Engineer: The surface in question is a mostly helical patch on a nucleotidyltransferase domain-containing protein from Acidobacteriota, covered by an 83-residue minibinder.

The target sequence is: MPAETYEKIVALCRKYRIRELSLFGSRVRGDFNDASDYDFLVDFFPDARIGLFEFSGIQIELQDMLGHRVDLVPKIGLKPIIKNRVLSEAKIIYEG

The starting binder is: MRIYVKVEGNNVILIIFDVRDPNLFEDLKEGAKELKGIFGNVEVSVERESEYTIVLTMRPFLPEGKEKYRRFLEVVKRELLNQ

Modelled complex:
Amino acid sequence: MPAETYEKIVALCRKYRIRELSLFGSRVRGDFNDASDYDFLVDFFPDARIGLFEFSGIQIELQDMLGHRVDLVPKIGLKPIIKNRVLSEAKIIYEG
Amino acid sequence: MRIYVKVEGNNVILIIFDVRDPNLFEDLKEGAKELKGIFGNVEVSVERESEYTIVLTMRPFLPEGKEKYRRFLEVVKRELLNQ
């Protein structure tokens, strides 16, 4: 990941009070192509006020930075059937 | 619930049909106040077209803005349909 892009992601995380942002899925496993989506796992500080529009705004900003569709998943929204696999493969890219 | 995003003239529109959540309209109206603060150069309205139909309209003040708002509303649609 280019350093300029990473710095923008860090700034976004600070703006929205993200506590932890992780990459998972094909981009971490290495079974992606140039058209593959980015899958992010996000955890917010308890005092973050994140509604539908803020959450959607984070996704669109990440898509603009990365040039690919972004699927943003809240950590508390992980379905039990996939939770262990996602958490085991996730690579932390930001900790606030 | 069925959701469409469309561009009509200078308006970028999210139309929600078959609304069953009684709180959705007020939740969208309240959230939309933050959109004006977040995006700046846009007028936002949320209207109930019927008991079961909500229309959210974004009208950019600057002509280059429509594609940005269309892409944003496609993400909003995705989130609404996913829960």

How do they meet?

Analyst: The target presents a helix with hydrophobic Leu52, Phe53, Phe55 and Ile60 among polar Glu54, Ser56, Gln59 and Asp64, followed by a stretch carrying Arg69, Val70 and Asp71. The binder meets it with two helices and a strand. All structures and binding effects here are computed, not measured.

Engineer: Does Phe61Leu, in a binder loop, favour binding or disfavour it?

Analyst: It is predicted to favour it, and the variant becomes the best design so far. Neither side chain keeps steady contact with the target, so the interface doesn't explain the gain.

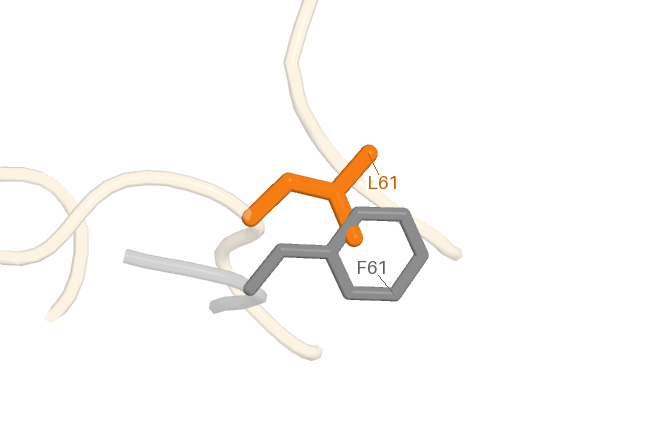
Phe61Leu, with no target residue near enough to draw; close-ups show the old side chain in gray, the new in orange and target residues in blue. Each close-up shows one of several predicted models, with close polar atoms joined by dashes; only those that persist from model to model count as bonds in the text.

Engineer: Does Glu79Asp, in the binder's second helix, improve binding?

Analyst: No, predicted binding is worse. Glutamate lies against the target's Leu52 and Phe55 and hydrogen-bonds to Gln59. Aspartate, one carbon shorter, keeps Phe55 and Gln59 and adds a hydrogen bond to Ser56, but loses Leu52. The new bond apparently doesn't make up for the shorter reach.

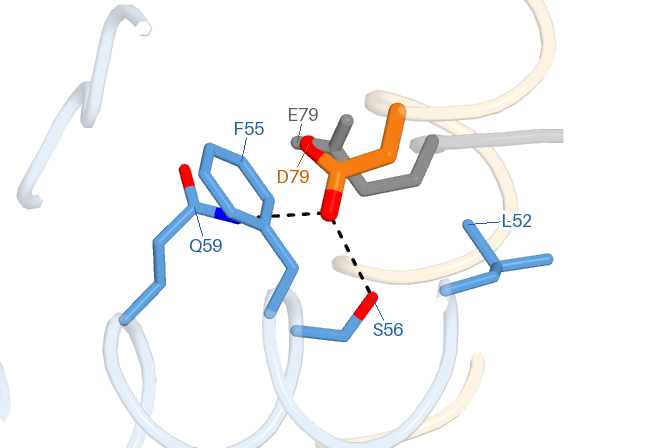
Glu79Asp beside target residues Leu52, Phe55, Ser56 and Gln59.

Engineer: Which binds more tightly, the Glu79Lys variant or the best design so far?

Analyst: The best design so far, by prediction. Lysine preserves glutamate's contacts, but the binder's Arg78 loses its hydrogen bond to Gln59, and Phe72 replaces Arg71 against the target's Ile60. Length alone seems insufficient, and a positive charge beside Arg78 may unsettle that neighbour. Glu79 stays.

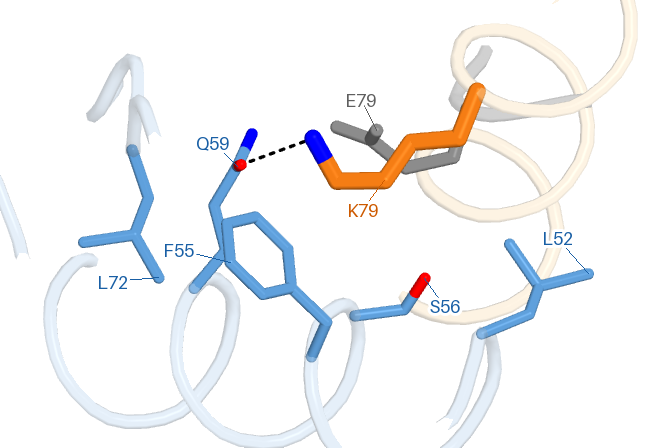
Glu79Lys with target residues including Leu52, Phe55, Ser56 and Gln59.

Engineer: Has binding improved with Val76Ser, on the same helix?

Analyst: No, it declines sharply in the model. Valine nestles against the target's Leu52 and Phe53. Serine still touches Phe53 and hydrogen-bonds to Ser56, but gives up Leu52, while the binder's Ile38 loses contact with Phe53 and Arg71 with Ile60. A small hydroxyl is probably a poor substitute for carbon between these hydrophobic residues.

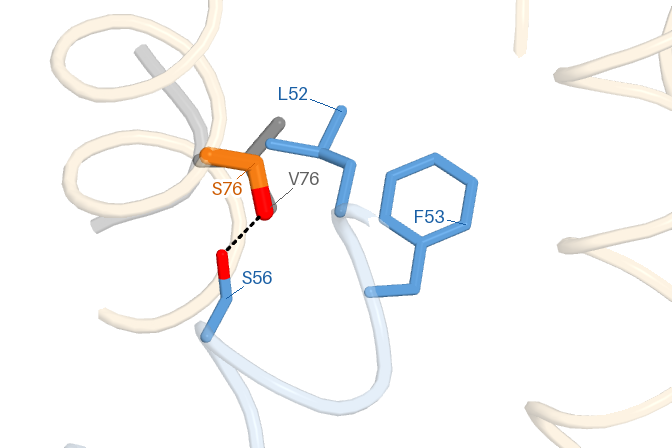
Val76Ser near the target's Leu52, Phe53 and Ser56.

Engineer: And is Val76Glu favourable or unfavourable?

Analyst: Strongly unfavourable, the prediction says. The binder has no reliable placement, so there are no new contacts to read. Burying a carboxylate against Leu52 and Phe53 would cost it its surrounding water, which suggests, as serine does, that this position needs a nonpolar side chain.

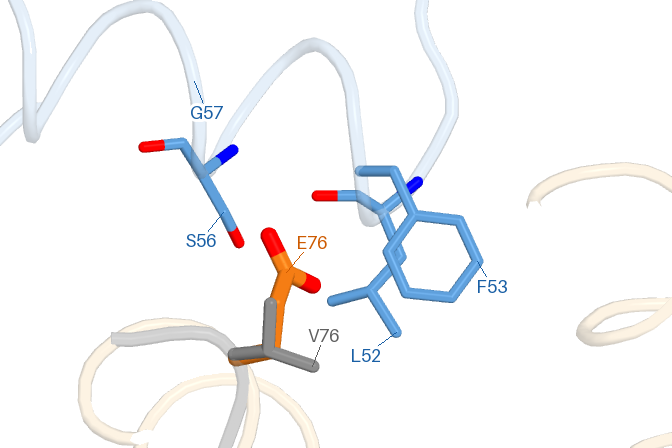
Val76Glu laid onto the earlier design's pose, with target residues Leu52, Phe53, Ser56 and Gly57.

Engineer: Does Leu80Ala, a helical turn further along, improve binding?

Analyst: No, it is expected to make binding far worse. Leucine covers the target's Leu52, and with alanine the binding arrangement becomes uncertain. A methyl group is presumably too small to provide that cover.

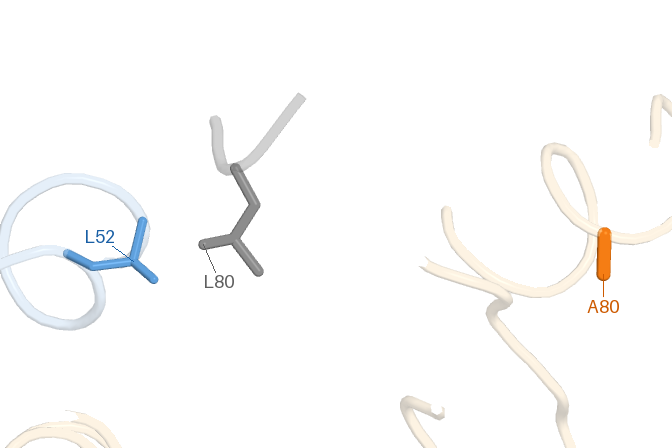
Leu80Ala overlaid on the earlier design's pose, beside the target's Leu52.

Engineer: Between the Leu80Ile variant and the best design so far, which binds more tightly?

Analyst: Neither; their predictions look equivalent. Isoleucine reaches Leu52 just as leucine does. Taken with alanine, this suggests that hydrophobic bulk matters more here than where the side chain branches. Leu80 is retained.

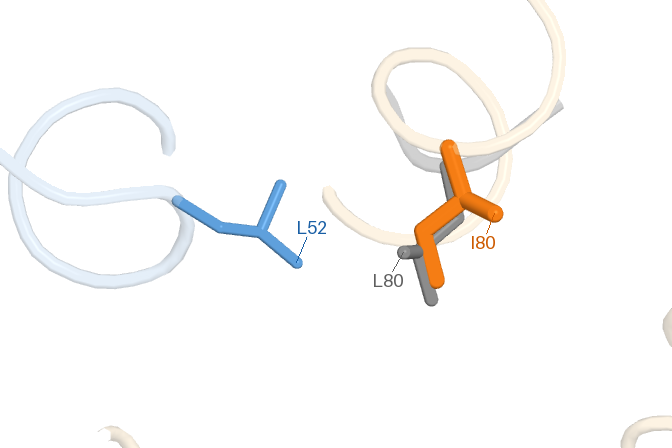
Leu80Ile next to the target's Leu52.

Engineer: Is binding any better with Val75His, also on the second helix?

Analyst: No, computed binding falls a long way. Histidine touches the target's Ser56 and Gln59, as valine does, and the binder's Lys68 gains a salt bridge to Asp64. However, its Arg78 and Glu79 both lose their hydrogen bonds to Gln59. The broad, polar ring may disturb the geometry those bonds require.

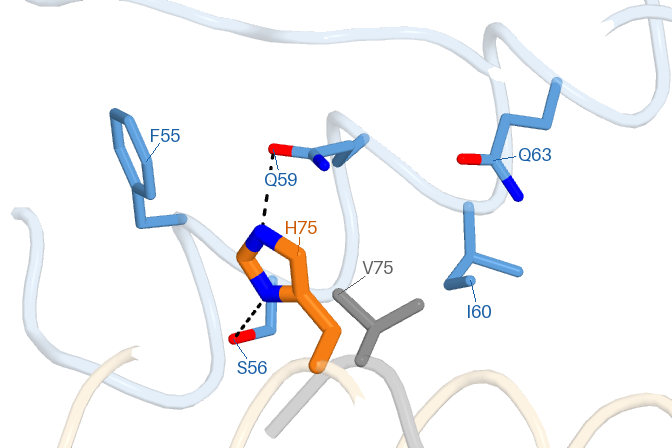
Val75His among target residues Phe55, Ser56, Gln59, Ile60 and Gln63.

Engineer: Does Leu56Arg, on the binder's fourth strand, help binding or hinder it?

Analyst: It hinders predicted binding severely. Leucine rests against the target's Phe53, whereas the arginine variant yields no trustworthy pose. A long, charged side chain probably fits badly into the hydrophobic pocket around that ring, and it might also disturb the binder's own core.

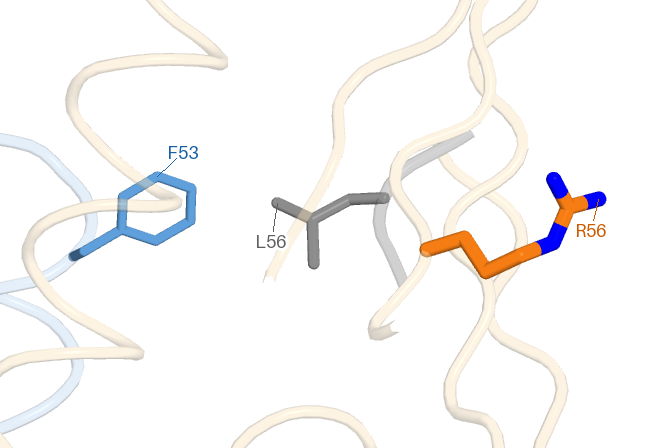
Leu56Arg laid onto the earlier design's pose, with the target's Phe53.

Engineer: Back on the second helix, does Arg78Tyr improve binding?

Analyst: No, modelled binding is weaker. Arginine hydrogen-bonds to the target's Gln59 and the backbone of Val70, although it also lies near the like-charged Arg69. Tyrosine only grazes Asp71, and the binder's Glu79 loses its bond to Gln59 too. Arginine's reach and hydrogen-bond donors appear to outweigh any repulsion.

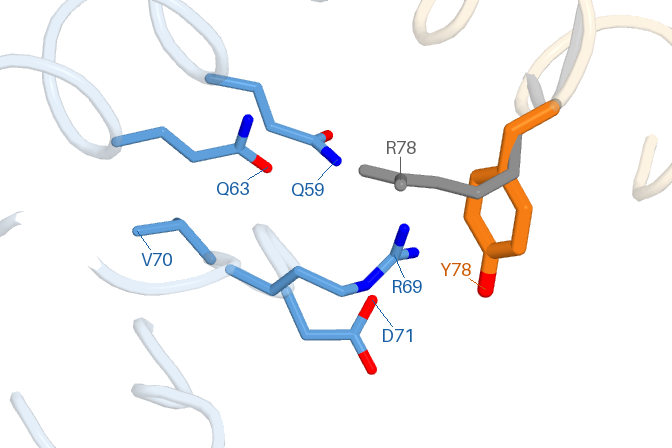
Arg78Tyr with target residues Gln59, Gln63, Arg69, Val70 and Asp71.

Engineer: Take Glu34Ser, in the binder's first helix. Does that variant or the best design so far bind more tightly?

Analyst: The Glu34Ser variant is predicted to, so the mutation is carried forward alongside Phe61Leu. Glutamate puts a negative charge close to the target's Glu54. Serine removes that charge and offers Glu54 a hydrogen bond, and either effect could contribute.

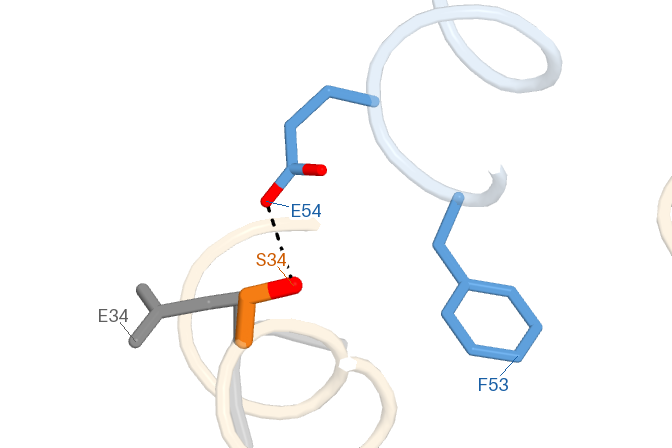
Glu34Ser beside the target's Phe53 and Glu54.

Engineer: Against that design, has Val75Ile improved binding?

Analyst: Yes, binding improves in the model, making this the best design so far. Isoleucine keeps valine's contacts with Ser56 and Gln59 and extends to the target's Ile60. The binder's Lys68 also meets Ile60 and forms a salt bridge with Asp64. That bridge appears with histidine too, so the likelier advantage is extra nonpolar contact that leaves the Gln59 bonds intact.

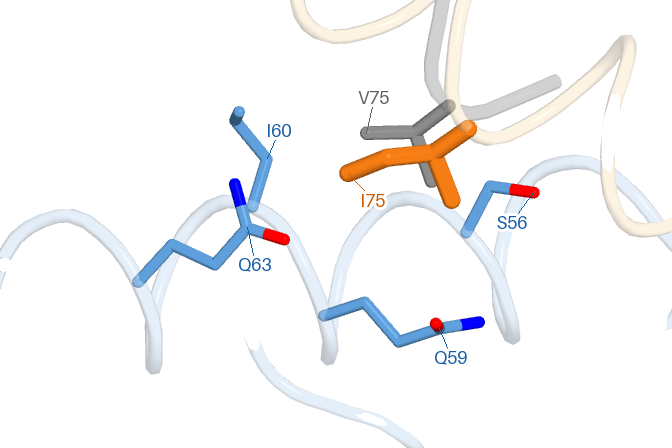
Val75Ile among target residues Ser56, Gln59, Ile60 and Gln63.

Engineer: Does Asp27Gly, in the first helix, favour binding or disfavour it?

Analyst: Neither, it seems from the prediction. The position has no lasting contact with the target before or after, consistent with the lack of effect. Asp27 stays.

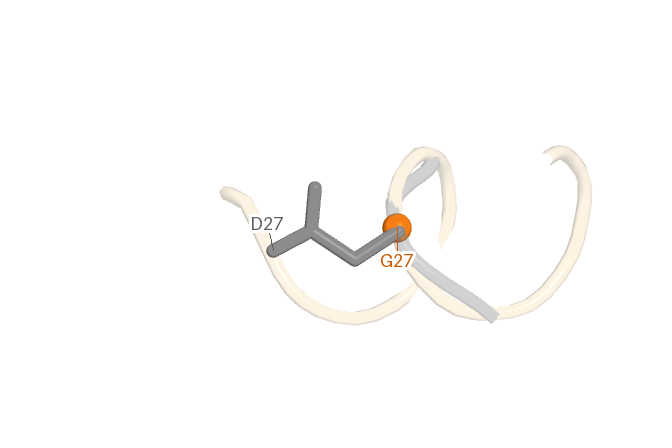
Asp27Gly, with no target residue close enough to draw.

Engineer: With Ser34 and Ile75 now in place, does Glu79Asp improve binding?

Analyst: No, it again weakens predicted binding. Aspartate makes the same trade, giving up the target's Leu52 for a hydrogen bond to Ser56, and this time the binder's Lys68 also leaves Ile60. Seeing the same loss in both settings supports the idea that glutamate's length matters.

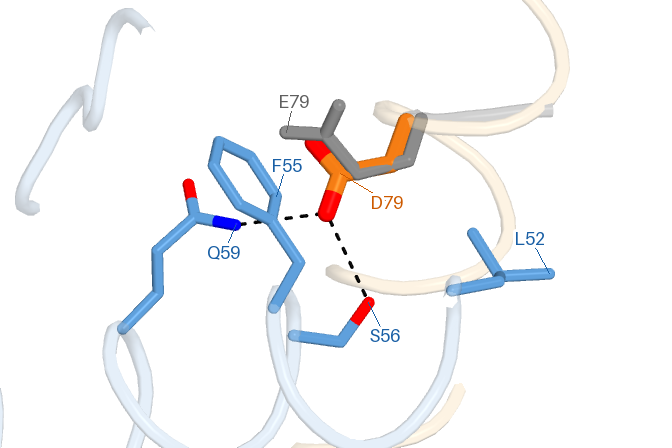
Glu79Asp in the updated binder, with target residues Leu52, Phe55, Ser56 and Gln59.

Engineer: Which holds the target more tightly, the Ser34Lys variant or the best design so far?

Analyst: The best design so far is expected to. Lysine replaces serine's hydrogen bond to the target's Glu54 with a salt bridge, while the binder's Lys68 loses contact with Ile60. The contacts don't fully explain the decline. An exposed salt bridge can be worth little when water competes and a flexible chain must be held still, and serine's advantage over both glutamate and lysine may reflect its small size.

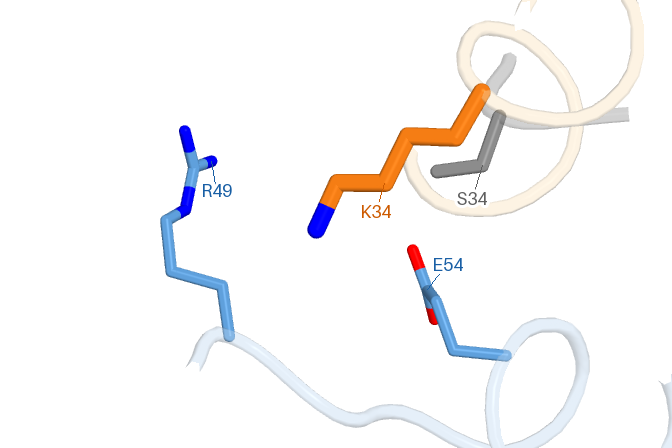
Ser34Lys near the target's Arg49 and Glu54.

Engineer: Does the neighbouring mutation Leu35Arg give better binding?

Analyst: No, predicted binding drops steeply. Leucine sits against the target's Phe53, but arginine makes no stable contact with the target. The interface rearranges: the binder's Ile38 leaves Phe53 and Glu54, its Phe39 and Lys36 respectively take up those contacts, and Lys68 leaves Ile60. The charge probably cannot settle into the hydrophobic pocket, so the helix shifts.

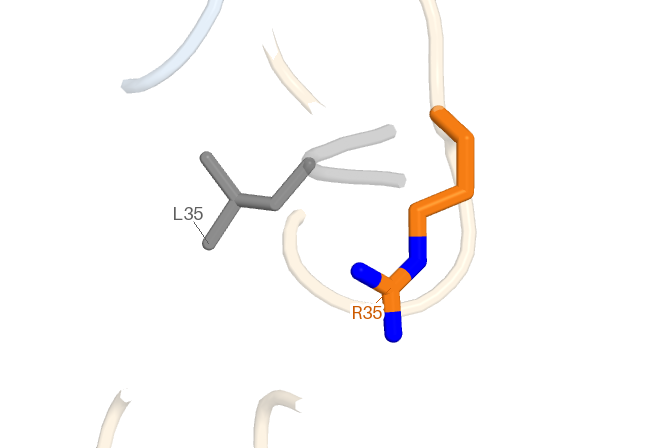
Leu35Arg, with the old binder laid onto the new pose and no target residue near enough to draw.

Engineer: Which design is best overall?

Analyst: The one carrying Phe61Leu, Glu34Ser and Val75Ile. It is predicted to bind far better than the start, with a confidently modelled interface.

Its sequence is: MRIYVKVEGNNVILIIFDVRDPNLFEDLKEGAKSLKGIFGNVEVSVERESEYTIVLTMRPLLPEGKEKYRRFLEIVKRELLNQ

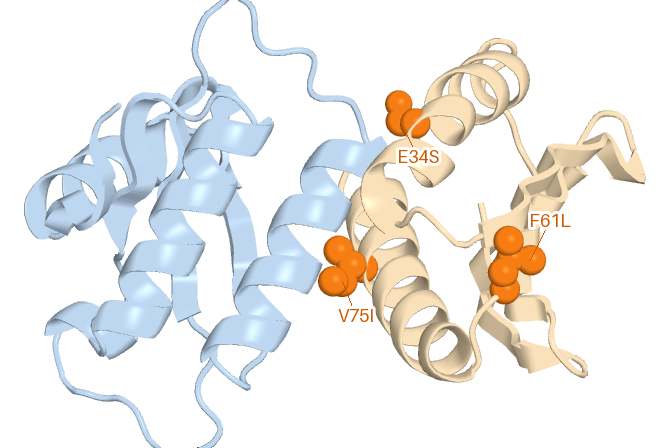
The whole final complex, with the target pale blue, the binder pale orange and the side chains that differ from the start as orange spheres.

Engineer: So what does this target want from a binder?

Analyst: The predictions favour nonpolar cover for its Leu52 and Phe53. Binder residues Leu35, Leu56 and Val76 surround Phe53, together with the untested Leu28, Ile38 and Phe72. Val76 also meets Leu52, as does position 80, where leucine or isoleucine serves. At position 75, they favour isoleucine, which reaches the target's Ile60.

Around that centre, they favour keeping the binder's Arg78 and Glu79 hydrogen-bonded to Gln59, and placing a small, neutral serine at position 34, facing Glu54. Lys68 and Arg71 pair with the target's Asp64, though neither is tested by mutation. Leucine is preferred at binder position 61 for reasons the contacts don't reveal.

They disfavour arginine at binder positions 35 and 56, polar or charged side chains at 76, alanine at 80, histidine at 75, and shortening or reversing the charge of Glu79. In these models, a new hydrogen bond or salt bridge does not pay when it costs hydrophobic contact or disturbs the bonds to the target's Gln59.